Q: The target is an SCP2 sterol-binding domain-containing protein from Bacillus, possibly a single domain of it: MSIFEPFIVSFNQKSHLHSLVRHAPLQVCIDTEKGVYFLSIENEVAHAPQQLNSINEGSDTVTISTSYNSALELLYGKIKLREAQTQQLLTISGSLRATLLLEAILFLAKPDEQCA

The starting binder is a nanobody: QVQLVESGGGLVQAGGSLRLSCAASGYTSSINQMGWFRQAPGKEREGVAAMFLRSGRTLYADSVKGRFTISRDKGKNTVYLQMDSLKPEDTATYYCAAASGVEDFNAFDHWGQGTQVTVSS

This is the structural model for those sequences.
Amino acid sequence: MSIFEPFIVSFNQKSHLHSLVRHAPLQVCIDTEKGVYFLSIENEVAHAPQQLNSINEGSDTVTISTSYNSALELLYGKIKLREAQTQQLLTISGSLRATLLLEAILFLAKPDEQCA
Amino acid sequence: QVQLVESGGGLVQAGGSLRLSCAASGYTSSINQMGWFRQAPGKEREGVAAMFLRSGRTLYADSVKGRFTISRDKGKNTVYLQMDSLKPEDTATYYCAAASGVEDFNAFDHWGQGTQVTVSS
């Protein structure tokens, strides 16, 4: 089960956010002590692949390294991405454009109080 | 800031093996991924293998899956590429790369100078 599932359900239901990614596909990896988790947003749809298809130096892939619990706090909107980076709770690699886009959609599409 | 040093390249006959090493030094605390890329003359640089450093999860290009293995020393930012069953098509300059920051264009923002691997038939 992917830690991205609550976010994926929320994002895909919030159609007003899909224009943010219409021409900006996004791939994310979160590396934790419990495993690595993948998110792909293509054609305005989010899903959680088992792995990325290739190793590309020029892709819009954002890689986050953090603890499992910090990853959950990020995905439930308890802390913003760059705020967590400033507090040294995680490291980020990727393009600035993709990182800023990811921060926006994680915050705007955070799951509501139904969370689990 | 981050310095990457490759070693282990050389000349080998088809079917042979080589082991490449890459040591990262400097401000390594932000490195979250390390990998190997290669470039043959006249071709675009392509990813070969990568490792996520917190989990140890690995990724491979289809062309090397089952023949190449990326690994690391415990507690260090040193990665290895074990290359078995080498083919003439594997001839290239091999680069170590690390992902440690936010850049406009690339996930991998630190690169070594490369080491030549030549596979003779």
């Amino acid at each position: 089960m992917s830690i991205f599932e609550p976010f994926i359900v929320s994002f895909n239901q919030k159609s007003h956010l899909h224009s943010l990614v219409r021409h900006a596909p996004l791939q994310v990896c979160i590396d934790t002590e419990k495993g690595v988790y993948f998110l792909s947003i293509e054609n305005e749809v989010a899903h959680a692949p088992q792995q990325l298809n290739s190793i590309n130096e020029g892709s819009d892939t954002v890689t986050i390294s953090t603890s499992y619990n910090s990853a959950l706090e990020l995905l439930y909107g308890k802390i913003k991405l760059r705020e967590a980076q400033t507090q040294q709770l995680l490291t980020i690699s990727g393009s600035l454009r993709a990182t800023l886009l990811l921060e926006a959609i994680l915050f705007l599409a955070k799951p509501d109080e139904q969370c689990a | 800031q981050v310095q990457l040093v490759e070693s282990g390249g050389g000349l080998v006959q088809a079917g042979g093996s080589l082991r490449l090493s890459c040591a990262a030094s400097g401000y390594t605390s932000s490195i979250n991924q390390m990998g190997w890329f290669r470039q043959a003359p006249g071709k675009e640089r392509e990813g070969v293998a990568a490792m996520f450093l917190r989990s140890g999860r690995t990724l491979y290009a289809d062309s090397v899956k089952g023949r190449f293995t990326i690994s690391r020393d415990k507690g260090k930012n040193t990665v290895y590429l074990q290359m078995d069953s080498l083919k003439p098509e594997d001839t290239a300059t091999y680069y170590c790369a690390a992902a440690s920051g936010v850049e406009d264009f690339n996930a991998f923002d630190h690169w070594g100078q490369g080491t030549q691997v030549t596979v003779s038939s």

Where do they meet?

A: Mainly along the target's strands and neighbouring loops. The binder's CDR2 covers the area around target Asp31 and Val36, CDR1 reaches Thr91 and Ser93, and CDR3 lies by Gly94. Framework residues face target Ile55 and Glu57, with binder Arg45 forming a salt bridge to the latter. Numbering is sequential along each chain, not by an antibody scheme.

All structures and binding effects here are computed estimates, untested by experiment. Each step mutates the reference, meaning the best design so far, and is compared with it.

Q: What would you expect p.Arg57His with p.Val102Thr to do to binding strength?

A: Probably strengthen it, the model suggests, so both enter the reference. In CDR2, His57 still rests against target Val36 but lacks arginine's hydrogen bond to the Gln50 backbone. In CDR3, Val102 lay against target Ile92 and Leu96, whereas Thr102 finds no consistent partner. These contacts do not explain the gain, and neither mutation can be credited alone.

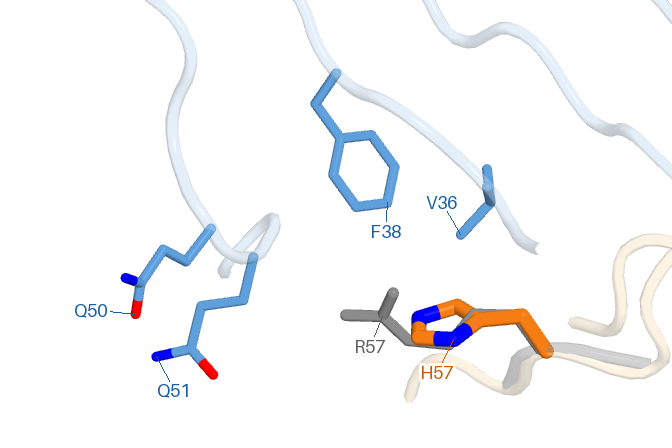
The site of p.Arg57His near target Val36, Phe38 and Gln50, with the old side chain gray, the new one orange and target residues blue. The close-ups each come from a single predicted structure, whose polar contacts are dashed; some don't hold up in repeat predictions, and the text doesn't count them.

Q: How would p.Arg54Ile change the interaction?

A: It is predicted to weaken it, and the reference stands. Arg54 in CDR2 hydrogen-bonds to target Ser65 and the Thr66 backbone. Isoleucine keeps the main-chain bond to target Asp31 and still touches Thr32 and Glu33, but its hydrocarbon side chain cannot replace those polar links, which probably accounts for the loss.

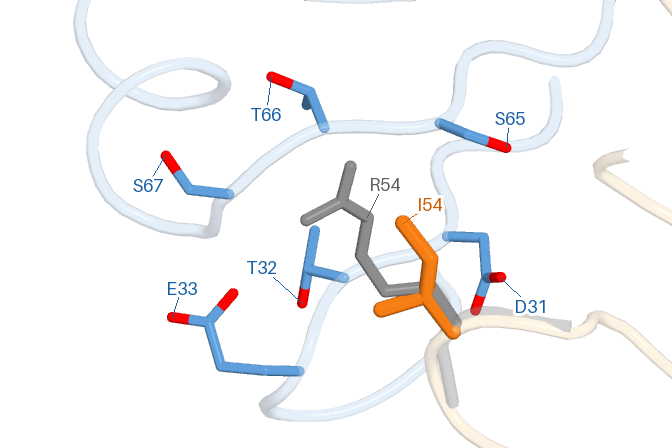
Binder p.Arg54Ile beside target Asp31, Thr32, Ser65 and Thr66.

Q: What effect do p.Arg54Leu and p.His57Ser have on recognition of the target?

A: Predicted recognition suffers, so neither is kept. Leu54 fits against target Asp31, Thr32 and Thr66 but, like isoleucine, lacks arginine's side-chain hydrogen bonds. Ser57 retains the contact with target Val36. Position 54 is the likelier cause, though the serine may contribute.

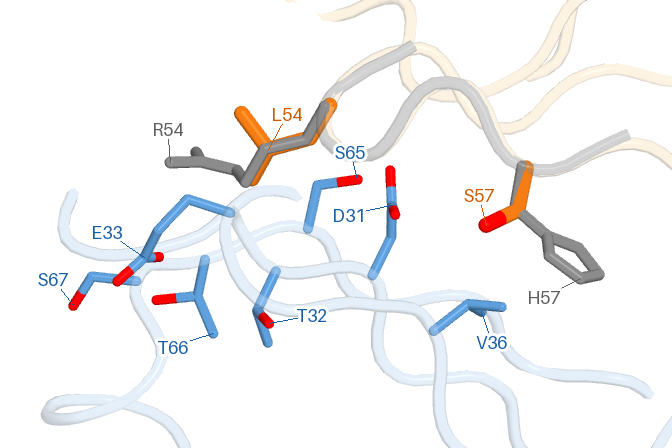
Binder p.Arg54Leu and p.His57Ser with target Asp31, Val36, Ser65 and Thr66.

Q: Will p.Ser30Gly with p.Phe108Ser let the binder engage more strongly?

A: No, far less strongly in the prediction, and both are dropped. Ser30 in CDR1 only grazes target Thr91, while Phe108 in CDR3 leans on Ile55 and Glu57. The variant has no reliable modelled placement, so its contacts are unknown. Losing an aromatic ring beside the hydrophobic isoleucine is a plausible cost, but glycine could also loosen CDR1.

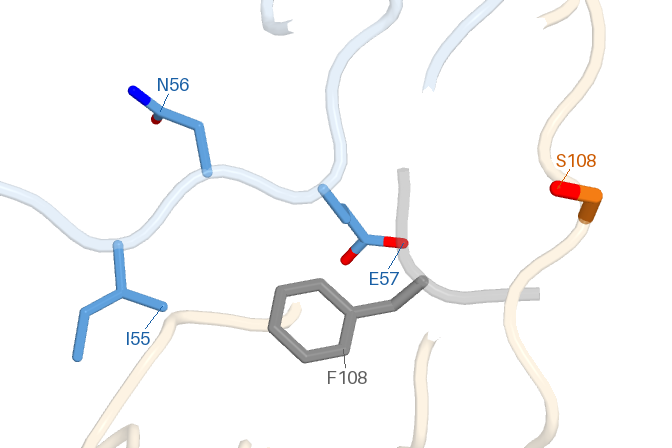
Binder p.Phe108Ser near target Ile55, Asn56 and Glu57, with the variant laid onto the earlier design's pose.

Q: What is the expected effect of p.Gly101Ser and p.Ala107Tyr?

A: They are expected to enhance binding, and both join the reference. Position 101 only brushes target Ile92 and Ser93, before and after. Ala107 made a backbone-to-backbone hydrogen bond with target Glu57. Tyr107 instead spreads across Glu57, Thr61, Val62, Thr63 and Ser93 and hydrogen-bonds to Thr63. Binder Ala99 gains a main-chain bond to target Ser93, while binder Arg54 leaves Glu33 and Trp111 leaves Glu57.

A ring with a hydroxyl plausibly suits this surface of small, partly polar side chains, although the tyrosine is never tried alone.

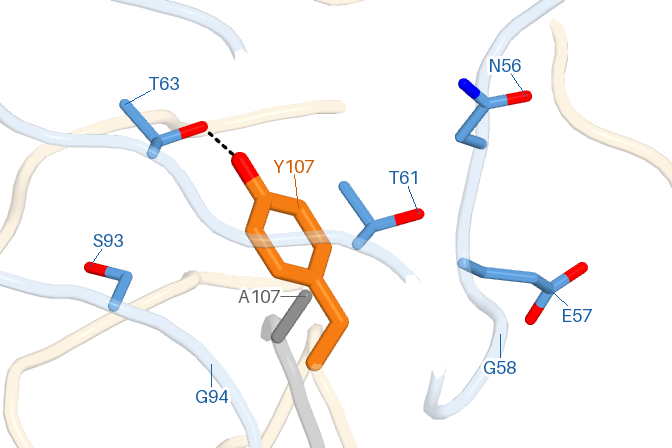
Binder p.Ala107Tyr among target Glu57, Thr61, Thr63 and Ser93.

Q: What might p.Gln33Asp with p.Ala99Pro do to binding?

A: Probably weaken it greatly, by the model's estimate, so the reference stays. Position 33 in CDR1 remains at the fringe of target Thr63, with aspartate also skimming Ser93. In CDR3, Pro99 touches target Ser93 but loses alanine's main-chain hydrogen bond, and binder Tyr107 now reaches Gly94. Proline has no backbone NH and restricts the loop's shape, which may matter, as may the new negative charge.

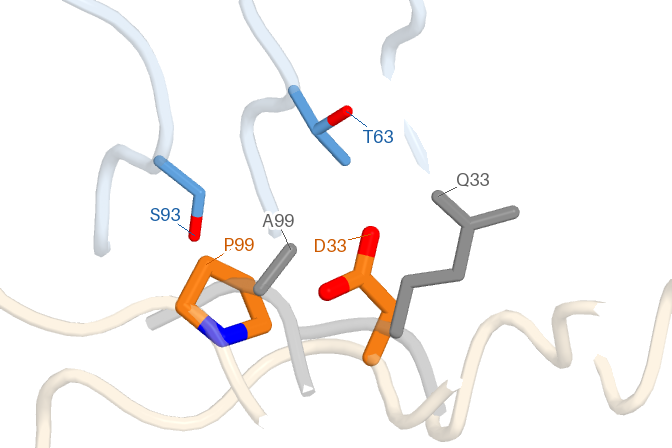
Binder p.Ala99Pro and p.Gln33Asp beside target Thr63 and Ser93.

Q: How would p.Phe105Thr alter the interaction?

A: It is computed to strengthen it, and Thr105 is carried forward. Both side chains at this CDR3 position make only glancing contact with target Ser59 and Ser95. The mutation is isolated, so the gain is its own, but the contacts offer no reason for it.

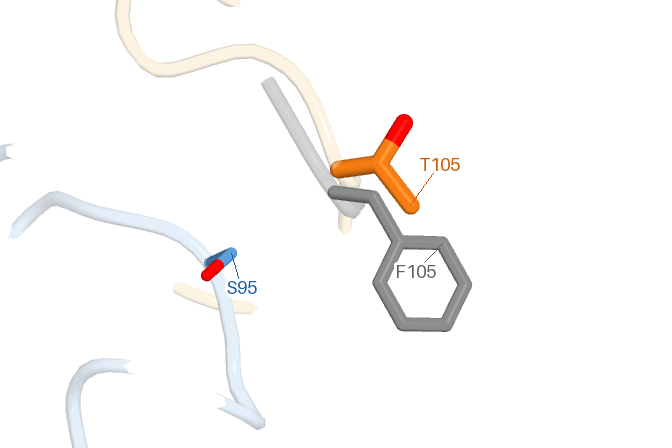
Binder p.Phe105Thr near target Ser95.

Q: How does recognition fare with p.Arg54Gly and p.Tyr107Pro?

A: It suffers badly in the prediction, and the pair is discarded. No dependable bound arrangement emerges. Glycine removes the side chain that bonds to target Ser65 and Thr66, and proline removes the ring and hydroxyl at Thr63. Disturbing CDR2 and CDR3 together may leave too little to locate the binder.

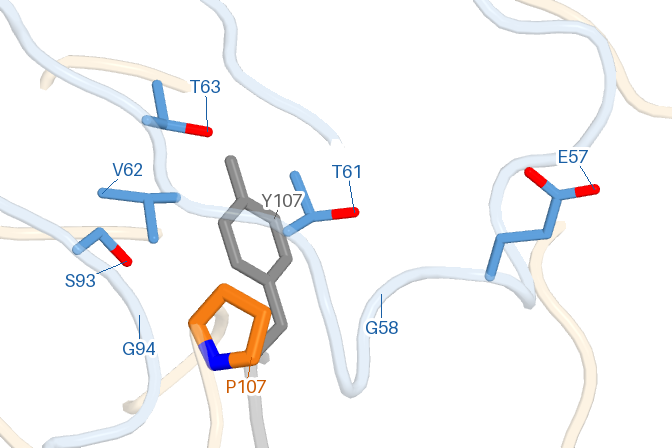
Binder p.Tyr107Pro with target Glu57, Thr61, Val62, Thr63 and Ser93.

Q: Will p.Phe52Lys make the binder engage more strongly?

A: No, much less strongly according to the model, which cannot place the variant with confidence. Phe52 stays. This CDR2 ring sits against target Cys29, Asp31, Val36, Phe38 and Thr63. Despite the nearby aspartate, the patch is largely nonpolar, so a flexible, charged lysine is probably a poor substitute.

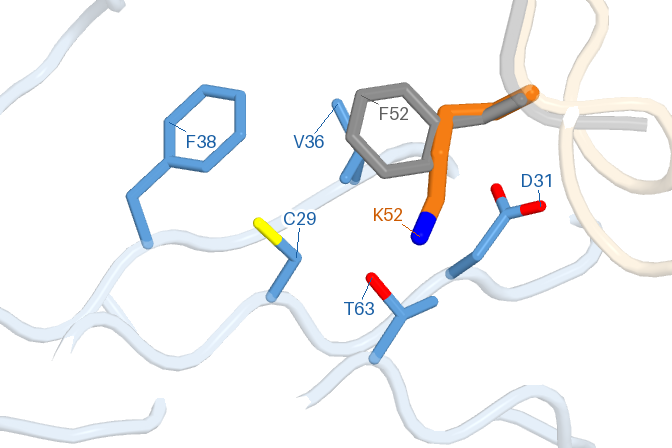
Binder p.Phe52Lys near target Cys29, Asp31, Val36, Phe38 and Thr63, with the variant laid onto the earlier design's pose.

Q: What effect is expected from p.Ser55His?

A: It is expected to diminish binding sharply and is not kept. Ser55 in CDR2 nestles against target Gly35 and bonds to Asp31 through both backbone and side chain. Histidine loses those bonds, lying instead along Asp31, Thr32 and Glu33 and bonding to the Thr66 backbone. Binder Leu53 also loses its bond to Asp31, and Phe52 its contact with Phe38. New contacts, including binder Phe37 with target Ile55, do not appear to compensate. The ring seems too large for this turn.

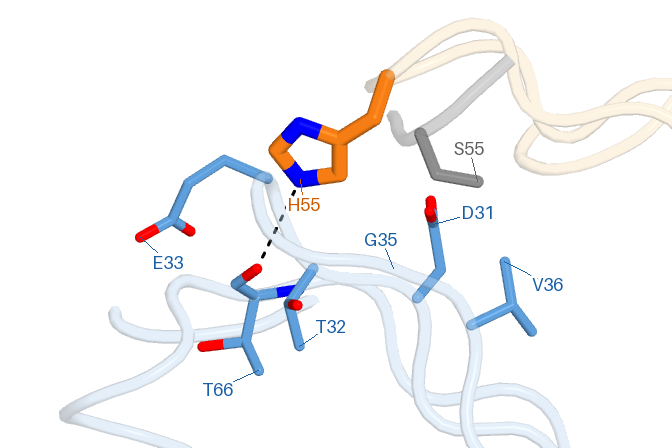
Binder p.Ser55His beside target Asp31, Thr32, Glu33, Gly35 and Thr66.

Q: What would you expect of p.Asn32Lys?

A: Probably much weaker binding, as modelled, so Asn32 remains. This CDR1 residue touches target Ser65 and hydrogen-bonds to Thr91 and Ser93. Lysine stretches over Thr63, Thr91, Ile92 and Ser93 but trades those bonds for one to the Ile92 backbone. Binder Phe37, Phe108 and Trp111 gain contacts, while Leu53 loses its bond to target Asp31 and Arg54 its bond to Ser65. A short amide, able to both donate and accept hydrogen bonds, seems better matched to these hydroxyls.

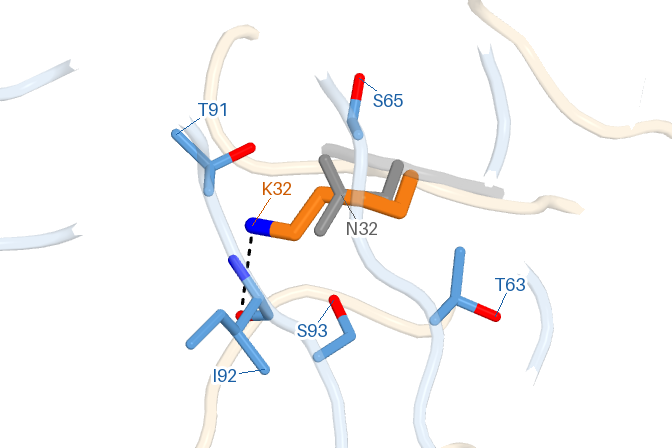
Binder p.Asn32Lys among target Thr63, Ser65, Thr91, Ile92 and Ser93.

Q: How would p.Asn32Ser with p.Phe52Leu change the interaction?

A: They are predicted to weaken it severely, and neither is adopted. The complex is too uncertain for contacts to be read. Serine stays polar but may not span target Thr91 and Ser93, and leucine stays hydrophobic but may cover less of the Val36 and Phe38 patch. Either could be responsible.

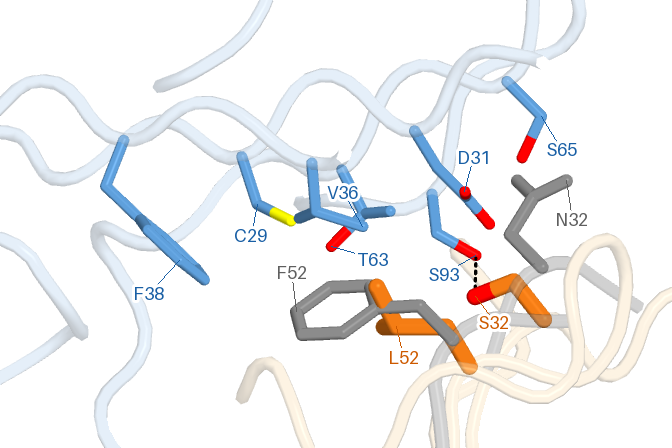
Binder p.Phe52Leu and p.Asn32Ser with target Val36, Phe38, Thr63, Ser65 and Ser93.

Q: What do p.Arg54Gly and p.Ser55Ala do to recognition?

A: Computed recognition suffers, and the reference is unchanged. Both positions keep their main-chain bonds to target Asp31, and Ala55 still fits against Gly35. However, arginine's bonds to Ser65 and Thr66 and serine's side-chain bond to Asp31 vanish, as does binder Leu53's bond to Asp31. Binder Asn32 gains a bond to Ser65, and His57 reaches Phe38. Small residues apparently fit this turn but hold the target less well without the polar groups.

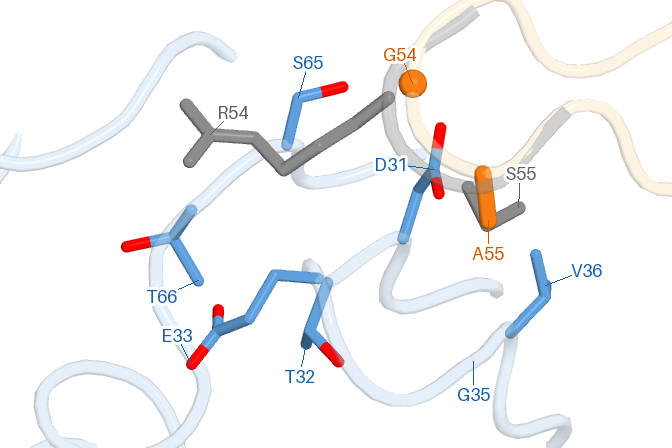
Binder p.Arg54Gly and p.Ser55Ala near target Asp31, Gly35, Ser65 and Thr66.

Q: Will p.Ala50Pro with p.Ser101Arg give stronger engagement?

A: No, far weaker in the prediction, with no trustworthy docked structure, so both are set aside. In the current reference, Ala50 at the start of CDR2 touches target Ile55, and Ser101 pairs its backbone with that of Gly94. Proline could distort the binder's strand, or arginine could crowd CDR3, but their effects cannot be separated.

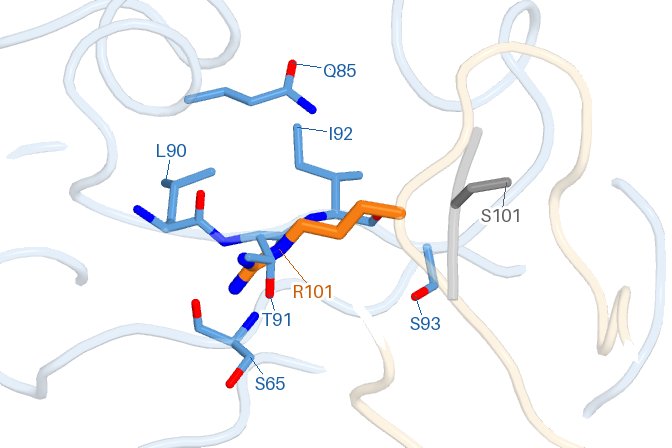
Binder p.Ser101Arg near target Gln85, Thr91, Ile92 and Ser93, with the variant laid onto the earlier design's pose.

Q: What is the expected effect of p.Ser101Asp?

A: It is expected to have essentially none, so Ser101 stays. Aspartate gives up the backbone pairing with target Gly94, but touches Thr91 and hydrogen-bonds to Gln85 and the Ile92 backbone. Binder Glu103 gains a salt bridge to target Arg82, while Thr102 loses the contact it has by now formed with Ile92. The gains and losses seem to cancel.

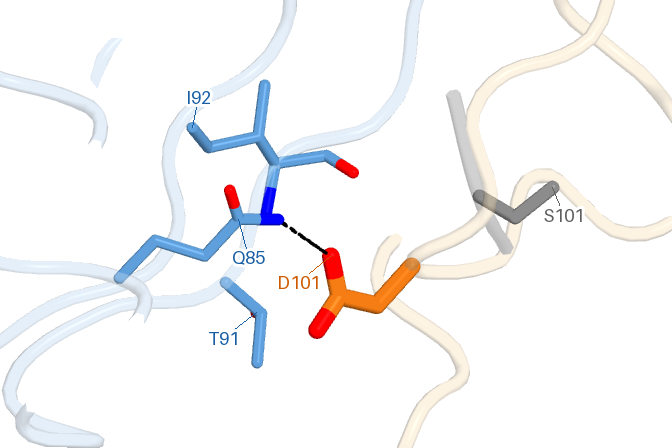
Binder p.Ser101Asp beside target Gln85, Thr91 and Ile92.

Q: What would p.Ala50Gly with p.Leu59Ile do to binding strength?

A: Probably nothing, the model indicates, and neither is retained. Without alanine's methyl, position 50 scarcely reaches target Ile55. In CDR2, Ile59 keeps leucine's contact with target Leu52 and adds Ser54. Binder Ser101 loses its bond to Gly94, and Thr102 its contact with Ile92. The changes may offset each other or simply matter little.

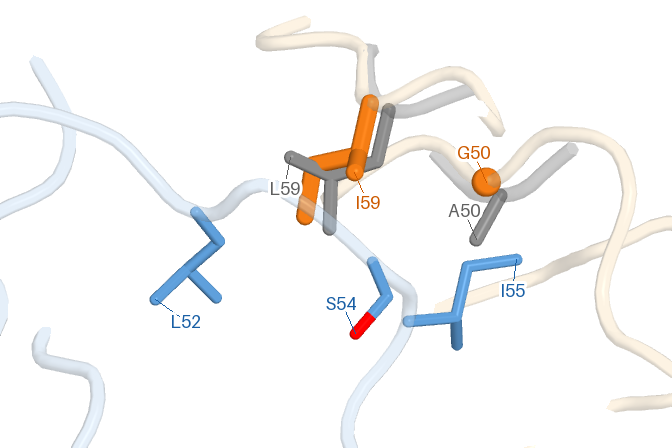
Binder p.Leu59Ile and p.Ala50Gly with target Leu52, Ser54 and Ile55.

Q: Which design is best overall?

A: The one carrying p.Arg57His, p.Gly101Ser, p.Val102Thr, p.Phe105Thr and p.Ala107Tyr. It is predicted to bind far better than the start, with a confidently modelled interface in which Thr102 touches target Ile92 and Gly94 and pairs its backbone with Leu96.

Its sequence is: QVQLVESGGGLVQAGGSLRLSCAASGYTSSINQMGWFRQAPGKEREGVAAMFLRSGHTLYADSVKGRFTISRDKGKNTVYLQMDSLKPEDTATYYCAAASSTEDTNYFDHWGQGTQVTVSS

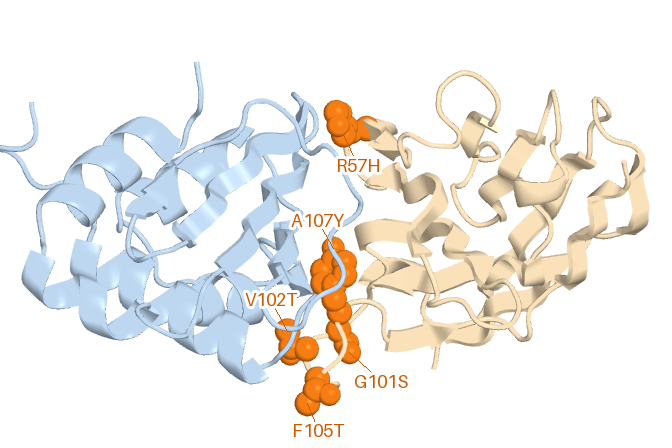
The final complex, with the target pale blue, the binder pale orange and side chains that differ from the start shown as orange spheres.

Q: What does this target want from a binder?

A: In CDR2, the predictions favor an aromatic Phe52 on the patch around target Val36 and Phe38, a small hydroxyl-bearing Ser55 at Asp31, and a long hydrogen-bond donor, Arg54, reaching Ser65 and Thr66. In CDR1, they favor the compact amide of Asn32 between target Thr91 and Ser93.

In CDR3, they favor threonine over phenylalanine at 105. On evidence from paired mutations, they also favor Tyr107 across target Thr61 to Thr63 and Phe108 against Ile55. Binder position 101 accepts serine or aspartate.

They argue against lysine at binder positions 32 and 52, a bulky ring at 55, and purely hydrophobic side chains at 54. Proline at 50, 99 or 107 also looks risky, though each appears only alongside another mutation.